# Reading a nanobody interface, substitution by substitution

The target is a HEAT repeat domain-containing protein from Micromonosporaceae.

Target sequence: MGGIDDELGRFDWSRIQTYQGYAEILPHAVRGLVAAPDTKEAVRLGKWIERILLSVAGPCEGCTPVATVLVATLPEMTPAGRSVALDLLSLIGAAEITGPAHEQIGAVDVAEIRQAVAGGFRHYVAVLQTESSSEADLYSCIDLMDILAFDDPSLTATATAALKGIRTGGRNPSLAVAIENALDDLTKPSSNS

Starting nanobody, numbered sequentially along its chain: EVQLVESGGGLVQPGGSLRLSCAASGFTFSFYNMSWVRQAPGKGLEWIGRISRNGRLDYNPSLKSLVTISRDNSKNTLYLQMNSLRAEDTATYYCATQWLNSSDIDAFEYWGQGTTVTVSS

The predicted pose of the binder on its target:
Amino acid sequence: MGGIDDELGRFDWSRIQTYQGYAEILPHAVRGLVAAPDTKEAVRLGKWIERILLSVAGPCEGCTPVATVLVATLPEMTPAGRSVALDLLSLIGAAEITGPAHEQIGAVDVAEIRQAVAGGFRHYVAVLQTESSSEADLYSCIDLMDILAFDDPSLTATATAALKGIRTGGRNPSLAVAIENALDDLTKPSSNS
Amino acid sequence: EVQLVESGGGLVQPGGSLRLSCAASGFTFSFYNMSWVRQAPGKGLEWIGRISRNGRLDYNPSLKSLVTISRDNSKNTLYLQMNSLRAEDTATYYCATQWLNSSDIDAFEYWGQGTTVTVSS
């Protein structure tokens, strides 16, 4: 038994609430994602996890534990599993509560969710610094720089440096636009500070 | 229930311009990346571009000079501005949700019904 089983064991999935009932199935889905052999299987599992965790009303109680396990297991994932996990983390990190509090599914704290996603910050920076990273991984990690540094200004300098350092030669030209937009977001606003 | 409804299609002369809209409902629009895709008569699907939840743009390189994608999260609406239209731009235009951060059409989950653009003199 190794890293993923230790991380999954930190939580009592039978007591965590989701949009599809209690979270007993999530350990199987997350294990499958970590070991996913190809993009088709990884995407199938990622969509399943997303439907369990998120709706138009926002995140559920399952978001924090899943984000925590995904972050902790990023180094062990297959390339396909990691690409989907990074995208899922960007979606979870961007989620907002849009419904009334009495309609929340379990205990939901958006700040805790973002903190769990932020636990992977160094990993996301490393993806941006790696020449062989796929365009999907780069787009997901650009989103994560924006989401996390906007929420926590102490990350801004590192996020800005990572975004400026992305190598764009031979890649889709719109990658440069994505980088510029993220840099603009980090330099413009009255952010939470 | 998720709905995506395109509008603004029609007949336009070569060299003309057209703006398409996609009205979204039944999901939190601001959470999702959105894409435009087109299908010319008798052809396969062609991805046009994507606008991320943060407003970031990714265009098909062969089309990037002809199109501009935008979104208005306060109106739950996605837009496609097309300029300098040619006969080969005749197609049905769809909006779709794009779950994965990539240009891979196979990742699309929800689709609109499409709106038809005809470029003809």

All structures and all shifts in binding described here are computed predictions, untested by experiment.

## The binder's CDR loops

What happens when the binder's CDR2 takes Arg53 to Val, Asp58 to His and Tyr59 to Asn?

Prediction: The variant ranks lower, so the starting design remains the running best. The substitutions remove a positive charge, a negative charge and a tyrosine ring. Neither design can be placed reliably on the target, so contacts cannot explain the drop.

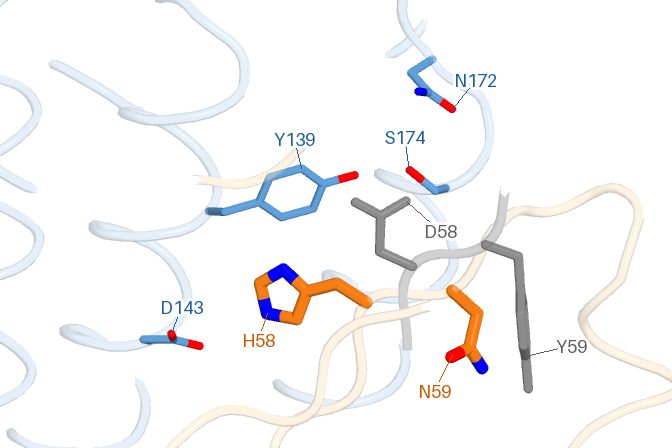
Asp58 to His and Tyr59 to Asn, with old side chains in gray, new ones in orange, and target Tyr139, Asp143, Asn172 and Ser174 in blue. Only one of the repeated predictions is pictured each time, with dashes for its possible hydrogen bonds; the description keeps to bonds found in a majority of the models.

What about the binder's Gly26 to Leu in CDR1, with Ala107 to Ser in CDR3?

Prediction: The ranking is essentially unchanged, and neither substitution is kept. In the variant, neither Leu26 nor Ser107 makes lasting contact with the target, which may be why the added bulk and hydroxyl count for so little.

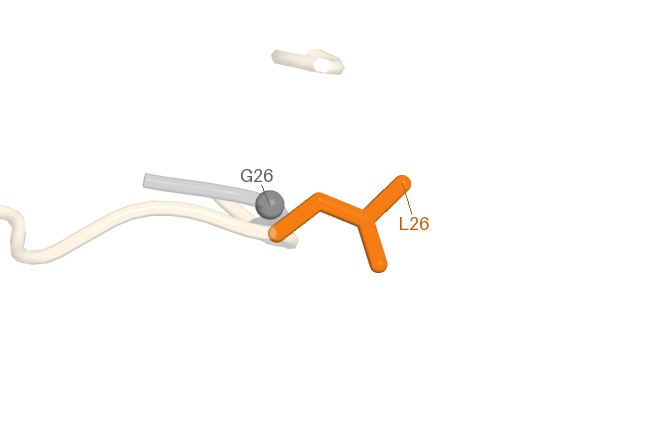
Gly26 to Leu, with the old binder overlaid on the new pose and no target residue near enough to draw.

How does the binder fare with Asn54 to Lys and Asp58 to Gly, both in CDR2?

Prediction: It ranks about level with the starting design, which stays. The loop becomes more positive and probably more flexible, but its position on the target is still uncertain, so the lysine has no identifiable partner.

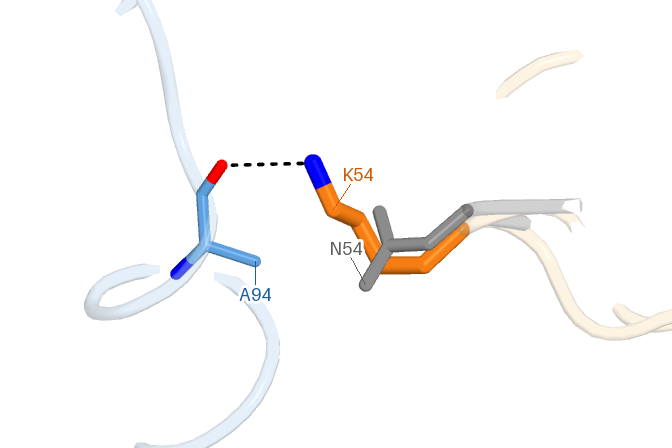
Asn54 to Lys near target Ala94, with the old binder overlaid on the new pose.

What does Trp99 to Asn do on its own in the binder's CDR3?

Prediction: This variant ranks lower and is set aside. There is no dependable binding arrangement before or after. Because the substitution comes alone, though, we can infer that the large indole ring offers something here that a small polar amide does not.

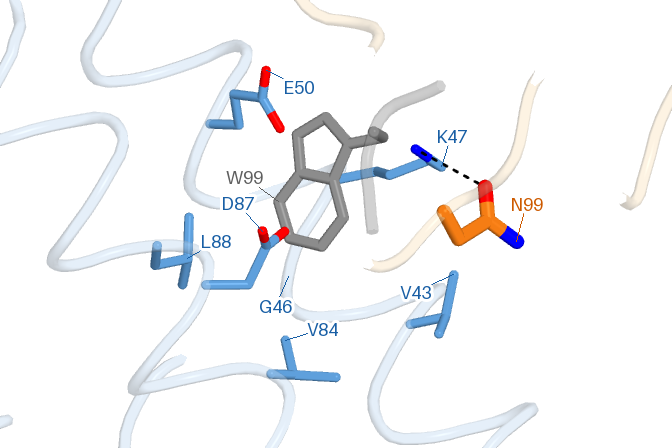
Trp99 to Asn among target residues including Val43, Lys47, Glu50 and Asp87.

Suppose the binder takes Phe31 to Arg in CDR1, plus Arg53 to Lys and Arg56 to Gly in CDR2. Where does it rank?

Prediction: Lower than the starting design, which remains the running best. An aromatic ring gives way to a charge, and CDR2 loses its guanidinium groups. With neither design clearly docked, no particular contact can be blamed.

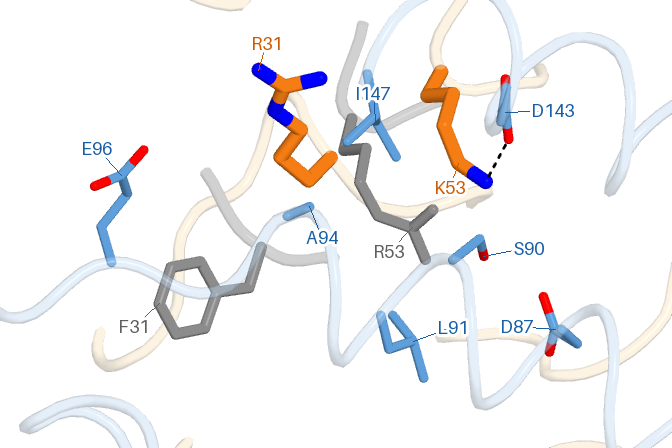
Arg53 to Lys and Phe31 to Arg, with target residues including Asp87, Ser90, Leu91 and Asp143.

## CDR1 and its neighbours

What comes of Ser30 to Ile and Tyr32 to Arg in the binder's CDR1?

Prediction: The variant ranks higher and becomes the running best, carrying both substitutions forward. Where the start had no settled placement, Ile30 now rests against target Val56, and Arg32 forms a salt bridge with target Glu50. Each pairing makes chemical sense, hydrocarbon against hydrocarbon and positive against negative, but this comparison cannot divide the credit.

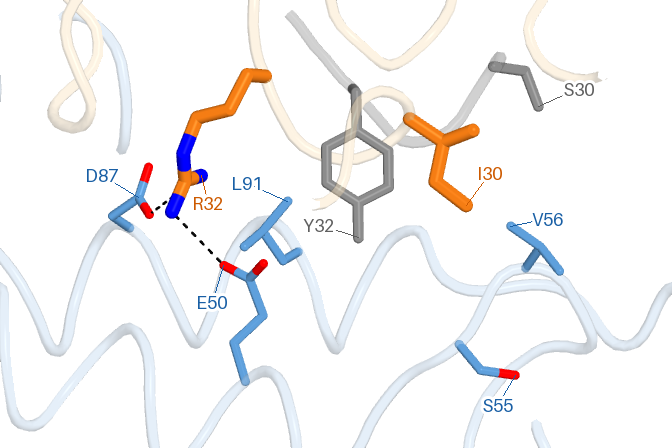
Tyr32 to Arg and Ser30 to Ile, with target Glu50, Ser55, Val56, Asp87 and Leu91.

From here, what is the effect of the binder's Phe31 to Leu and Asp58 to Arg?

Prediction: The variant ranks far lower and is dropped. In the running best, Phe31 nestles against target Glu50, Leu54, Ser55 and Leu91, while Asp58 has no consistent partner. The variant loses its defined placement. Leucine may fill that patch less well than a flat ring, although the charge reversal at binder position 58 could also contribute.

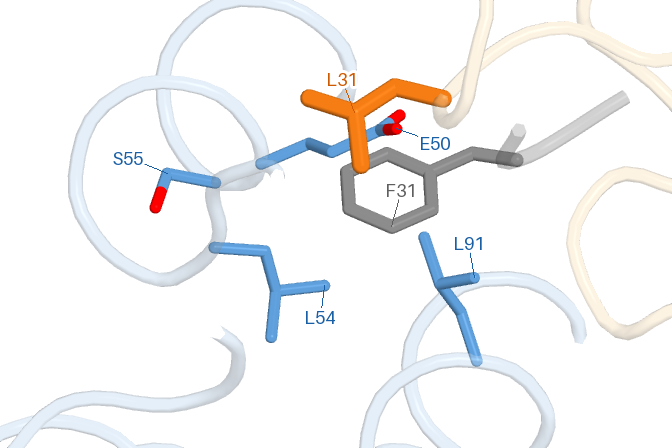
Phe31 to Leu beside target Glu50, Leu54, Ser55 and Leu91.

What if the binder's Arg32 goes to Asn and its Arg53 to Phe?

Prediction: It ranks far lower, and both arginines stay. Arg32 pairs with target Glu50, while Arg53 forms a salt bridge with target Asp87, hydrogen-bonds to Ser90 and lies against Leu91. Neither replacement is charged, so leaving those carboxylates unpaired is a plausible reason that the variant no longer docks convincingly.

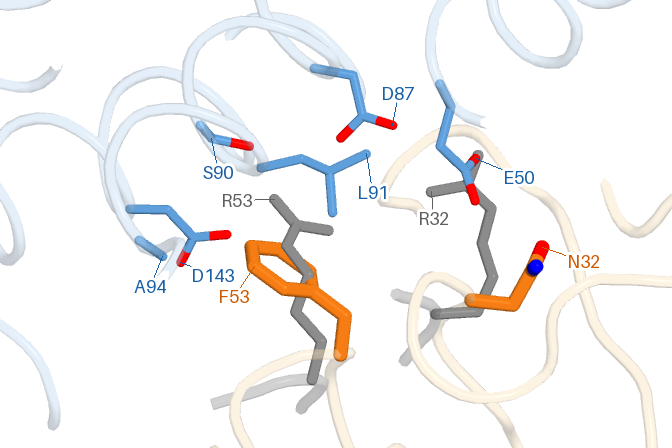
Arg53 to Phe and Arg32 to Asn, with target residues including Glu50, Asp87, Ser90 and Leu91.

## The loops along the target's helices

How do Arg56 to Tyr in the binder's CDR2 and Trp99 to Asp in its CDR3 play out?

Prediction: Together they rank far below the running best and are discarded. Arg56 had a salt bridge to target Asp143, and Trp99 lay against target Val43 and Lys47; the variant cannot be positioned with confidence. Aspartate might seem a natural partner for that lysine, but it offers little of the nonpolar surface of an indole. Either loss could matter.

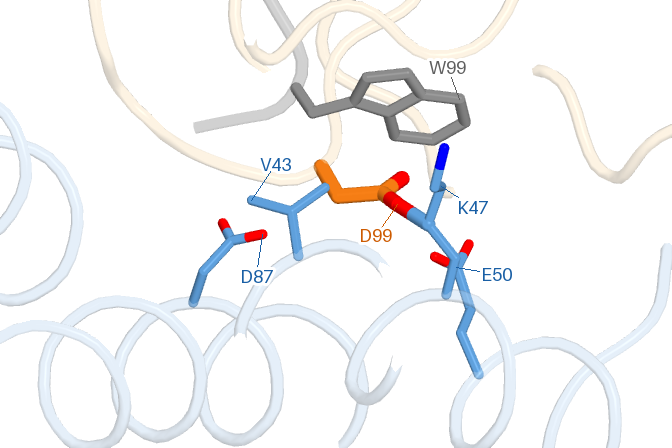
Trp99 to Asp near target Val43, Lys47, Glu50 and Asp87.

Where does the binder land with Arg53 to Ser and Leu100 to Ile?

Prediction: It ranks lower, leaving the running best in place. Ser53 only grazes target Leu91, without the arginine's bonds to Asp87 and Ser90. Leu100 sat against target Ser83, Val84, Asp87 and Ala136, whereas Ile100 meets Val43 instead. Isoleucine branches closer to the backbone, so altered shape may add to the cost of the lost charge.

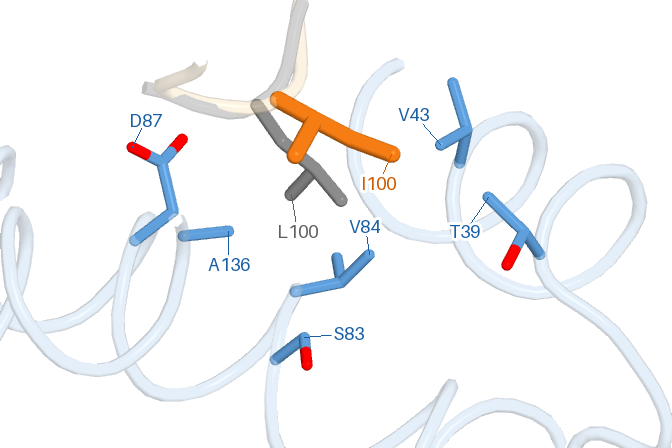
Leu100 to Ile, with target residues including Val43, Ser83, Val84 and Ala136.

What follows from the binder's Arg32 to Tyr, paired with Ala107 to Asp?

Prediction: The pair ranks lower and is not kept. Tyrosine cannot reproduce the salt bridge to target Glu50, and the docking becomes uncertain even with binder Ile30 present. Ala107 had no regular contact, which points toward position 32, though a new negative charge may also be unwelcome near an acidic target.

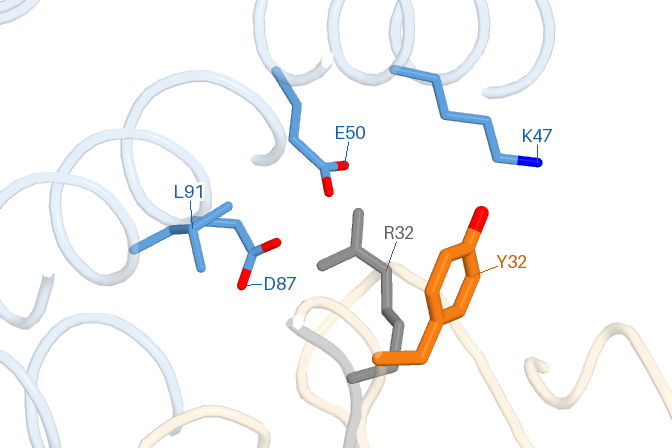
Arg32 to Tyr beside target Lys47, Glu50, Asp87 and Leu91.

And the binder's Phe31 to Leu combined with Trp99 to Gln?

Prediction: This ranks far lower, so the running best holds. The variant gives up the ring against target Leu54 and Leu91 and the ring against target Val43 and Lys47, and no clear binding arrangement survives. Their shares cannot be separated, but the result fits the earlier suggestions that both patches favor broad aromatic surfaces.

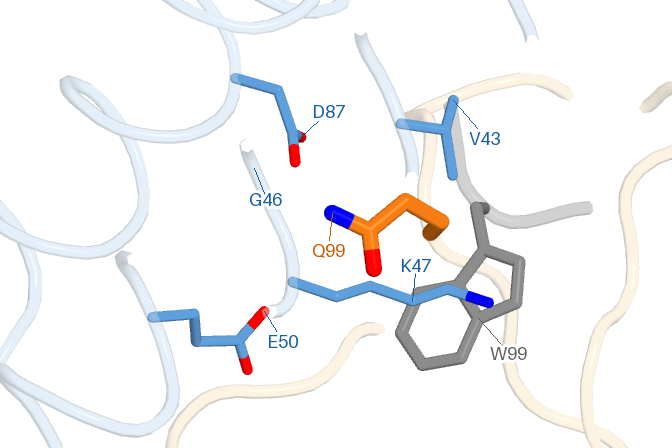
Trp99 to Gln near target Val43, Gly46, Lys47, Glu50 and Asp87.

What do Arg32 to Lys and Leu57 to Ile do to the binder?

Prediction: They rank lower, and neither is carried forward. Arg32 paired with target Glu50, Leu57 had no stable contact, and the variant's placement is unresolved. Lysine keeps the charge, so arginine's reach and its flat, hydrogen-bonding guanidinium group may matter too. An indirect effect from Ile57 remains possible.

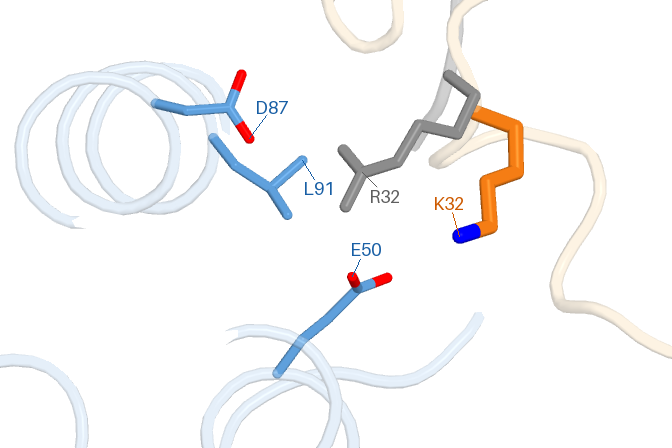
Arg32 to Lys with target Glu50, Asp87 and Leu91.

## Around target Tyr139 and Val177

What is the result of the binder's Ile30 to Ala, Asp58 to Tyr and Asn101 to Tyr, one in each CDR?

Prediction: The variant ranks higher, and all three substitutions enter the running best. Tyr58 lies against target Val177 and Ala178, where aspartate had no steady hold. Tyr101 keeps the asparagine's contact with target Tyr139, adds packing against Glu135 and hydrogen-bonds to Ser174. Nearby, binder Ser103 gains hydrogen bonds to target Glu135, including through its backbone.

Against that, Ala30 merely brushes target Val56, and binder Leu100 loses contact with target Ala136. The added aromatic surface probably outweighs these losses, though no substitution is tested alone.

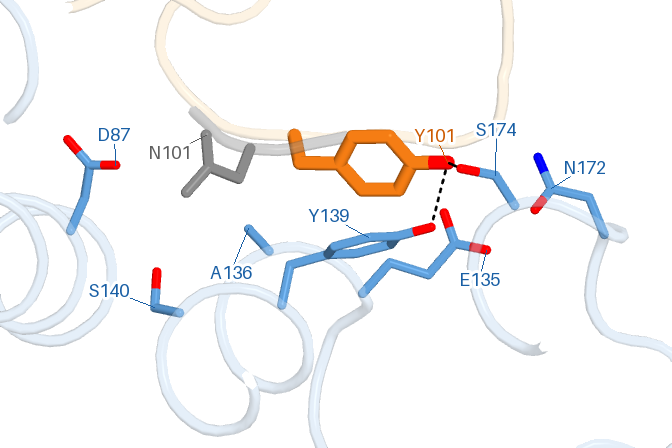
Asn101 to Tyr among target residues including Glu135, Tyr139 and Ser174.

How does the binder respond to Tyr58 to Phe and Tyr101 to Pro?

Prediction: It ranks far lower, and both tyrosines stay. Phe58 preserves the packing against target Val177 and Ala178. Pro101 still meets target Tyr139 but loses Glu135 and Ser174, and the backbone hydrogen bond from binder Ser103 to Glu135 disappears. Proline is therefore the likelier cause, perhaps because it both shortens the side chain and constrains the loop.

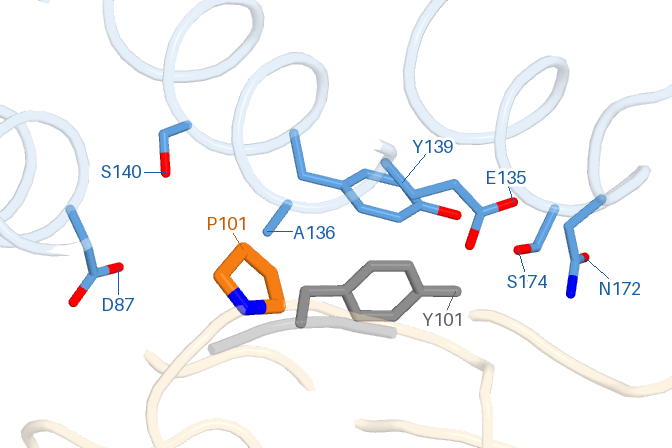
Tyr101 to Pro among target residues including Glu135, Tyr139 and Ser174.

## Around target Leu91 and Asp143

What happens with the binder's Phe31 to Asp, Arg53 to Tyr and Arg56 to Ile?

Prediction: The variant ranks far below the running best, which is retained. Phe31 covered the patch that includes target Glu50, and Arg53 paired with target Asp87. In this running best, Arg56 bridges to target Asp146 and Asp185 and hydrogen-bonds to the backbone of Asn181. The variant has no trustworthy placement, plausibly because it removes positive charges and adds a negative one opposite an acidic surface.

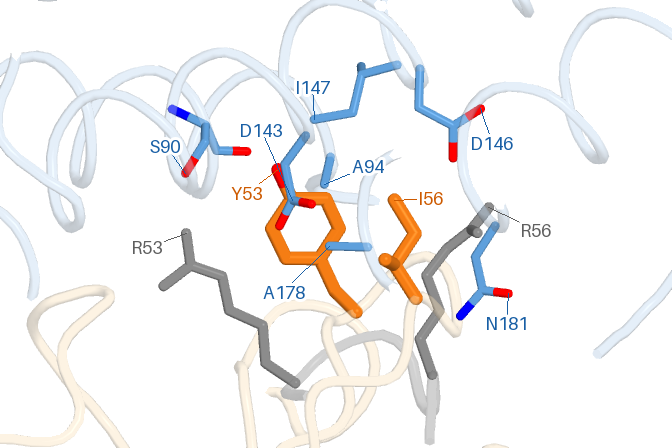
Arg53 to Tyr and Arg56 to Ile, with target residues including Ser90, Asp143, Asp146 and Asn181.

What does Asn54 to Trp do alone in the binder's CDR2?

Prediction: It ranks higher and becomes the running best. Asn54 had no persistent contact, whereas Trp54 packs against target Leu91, Ala94 and Asp143 and hydrogen-bonds to Asp143. Binder Tyr58 also picks up target Ser174. The indole seems suited to this mixed patch, offering a wide nonpolar face and a hydrogen-bond donor. Lysine here, tried earlier alongside another substitution, left the ranking level, so length alone may not suffice.

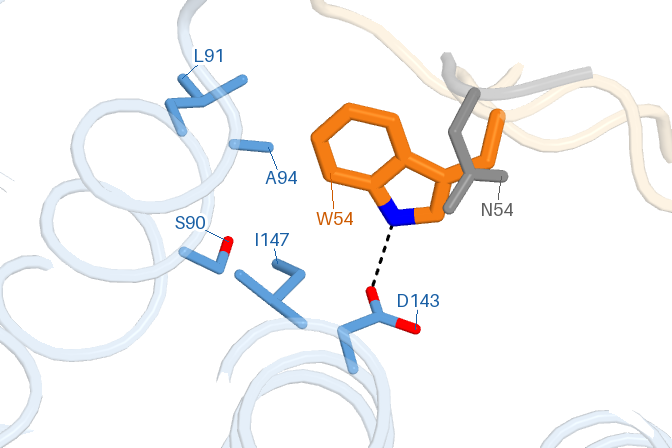
Asn54 to Trp with target Ser90, Leu91, Ala94, Asp143 and Ile147.

## The whole interface

The Trp54 variant is the overall best, ranking far higher than the start, with a confidently predicted interface. Relative to the starting binder, it carries Ser30 to Ala, Tyr32 to Arg, Asn54 to Trp, Asp58 to Tyr and Asn101 to Tyr.

Final sequence: EVQLVESGGGLVQPGGSLRLSCAASGFTFAFRNMSWVRQAPGKGLEWIGRISRWGRLYYNPSLKSLVTISRDNSKNTLYLQMNSLRAEDTATYYCATQWLYSSDIDAFEYWGQGTTVTVSS

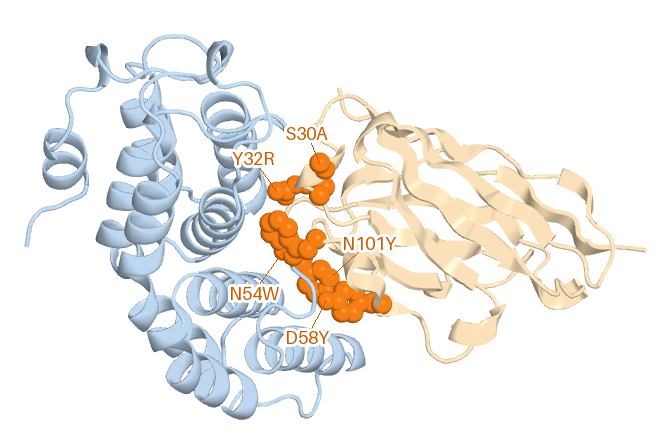
The whole final complex, with the target in pale blue, the binder in pale orange and side chains that differ from the start as orange spheres.

So what does this target want? The predictions favor arginines facing its acidic residues: binder Arg32 against Glu50 and Asp87, Arg53 against Asp87, and Arg56 against Asp185.

Around those charges, they favor aromatic side chains. Binder Phe31 covers the target's Leu54 and Leu91 patch, Trp54 spans Leu91 to Asp143, Tyr58 meets Val177 and Ala178, Trp99 meets Val43 and Lys47, and Tyr101 rests on Tyr139. Binder Leu100 adds aliphatic packing near target Val84. Binder Ser103 bonds to target Glu135, and binder Glu109 and Tyr110 engage target Lys47, although these polar positions were never varied.

The predictions disfavor variants that replace the interface arginines, even with lysine, shrink the rings at binder positions 31 and 99, or put proline at 101. Only positions 54 and 99 were changed in isolation, and at both, tryptophan ranks higher than asparagine; the other preferences are inferred from combined substitutions.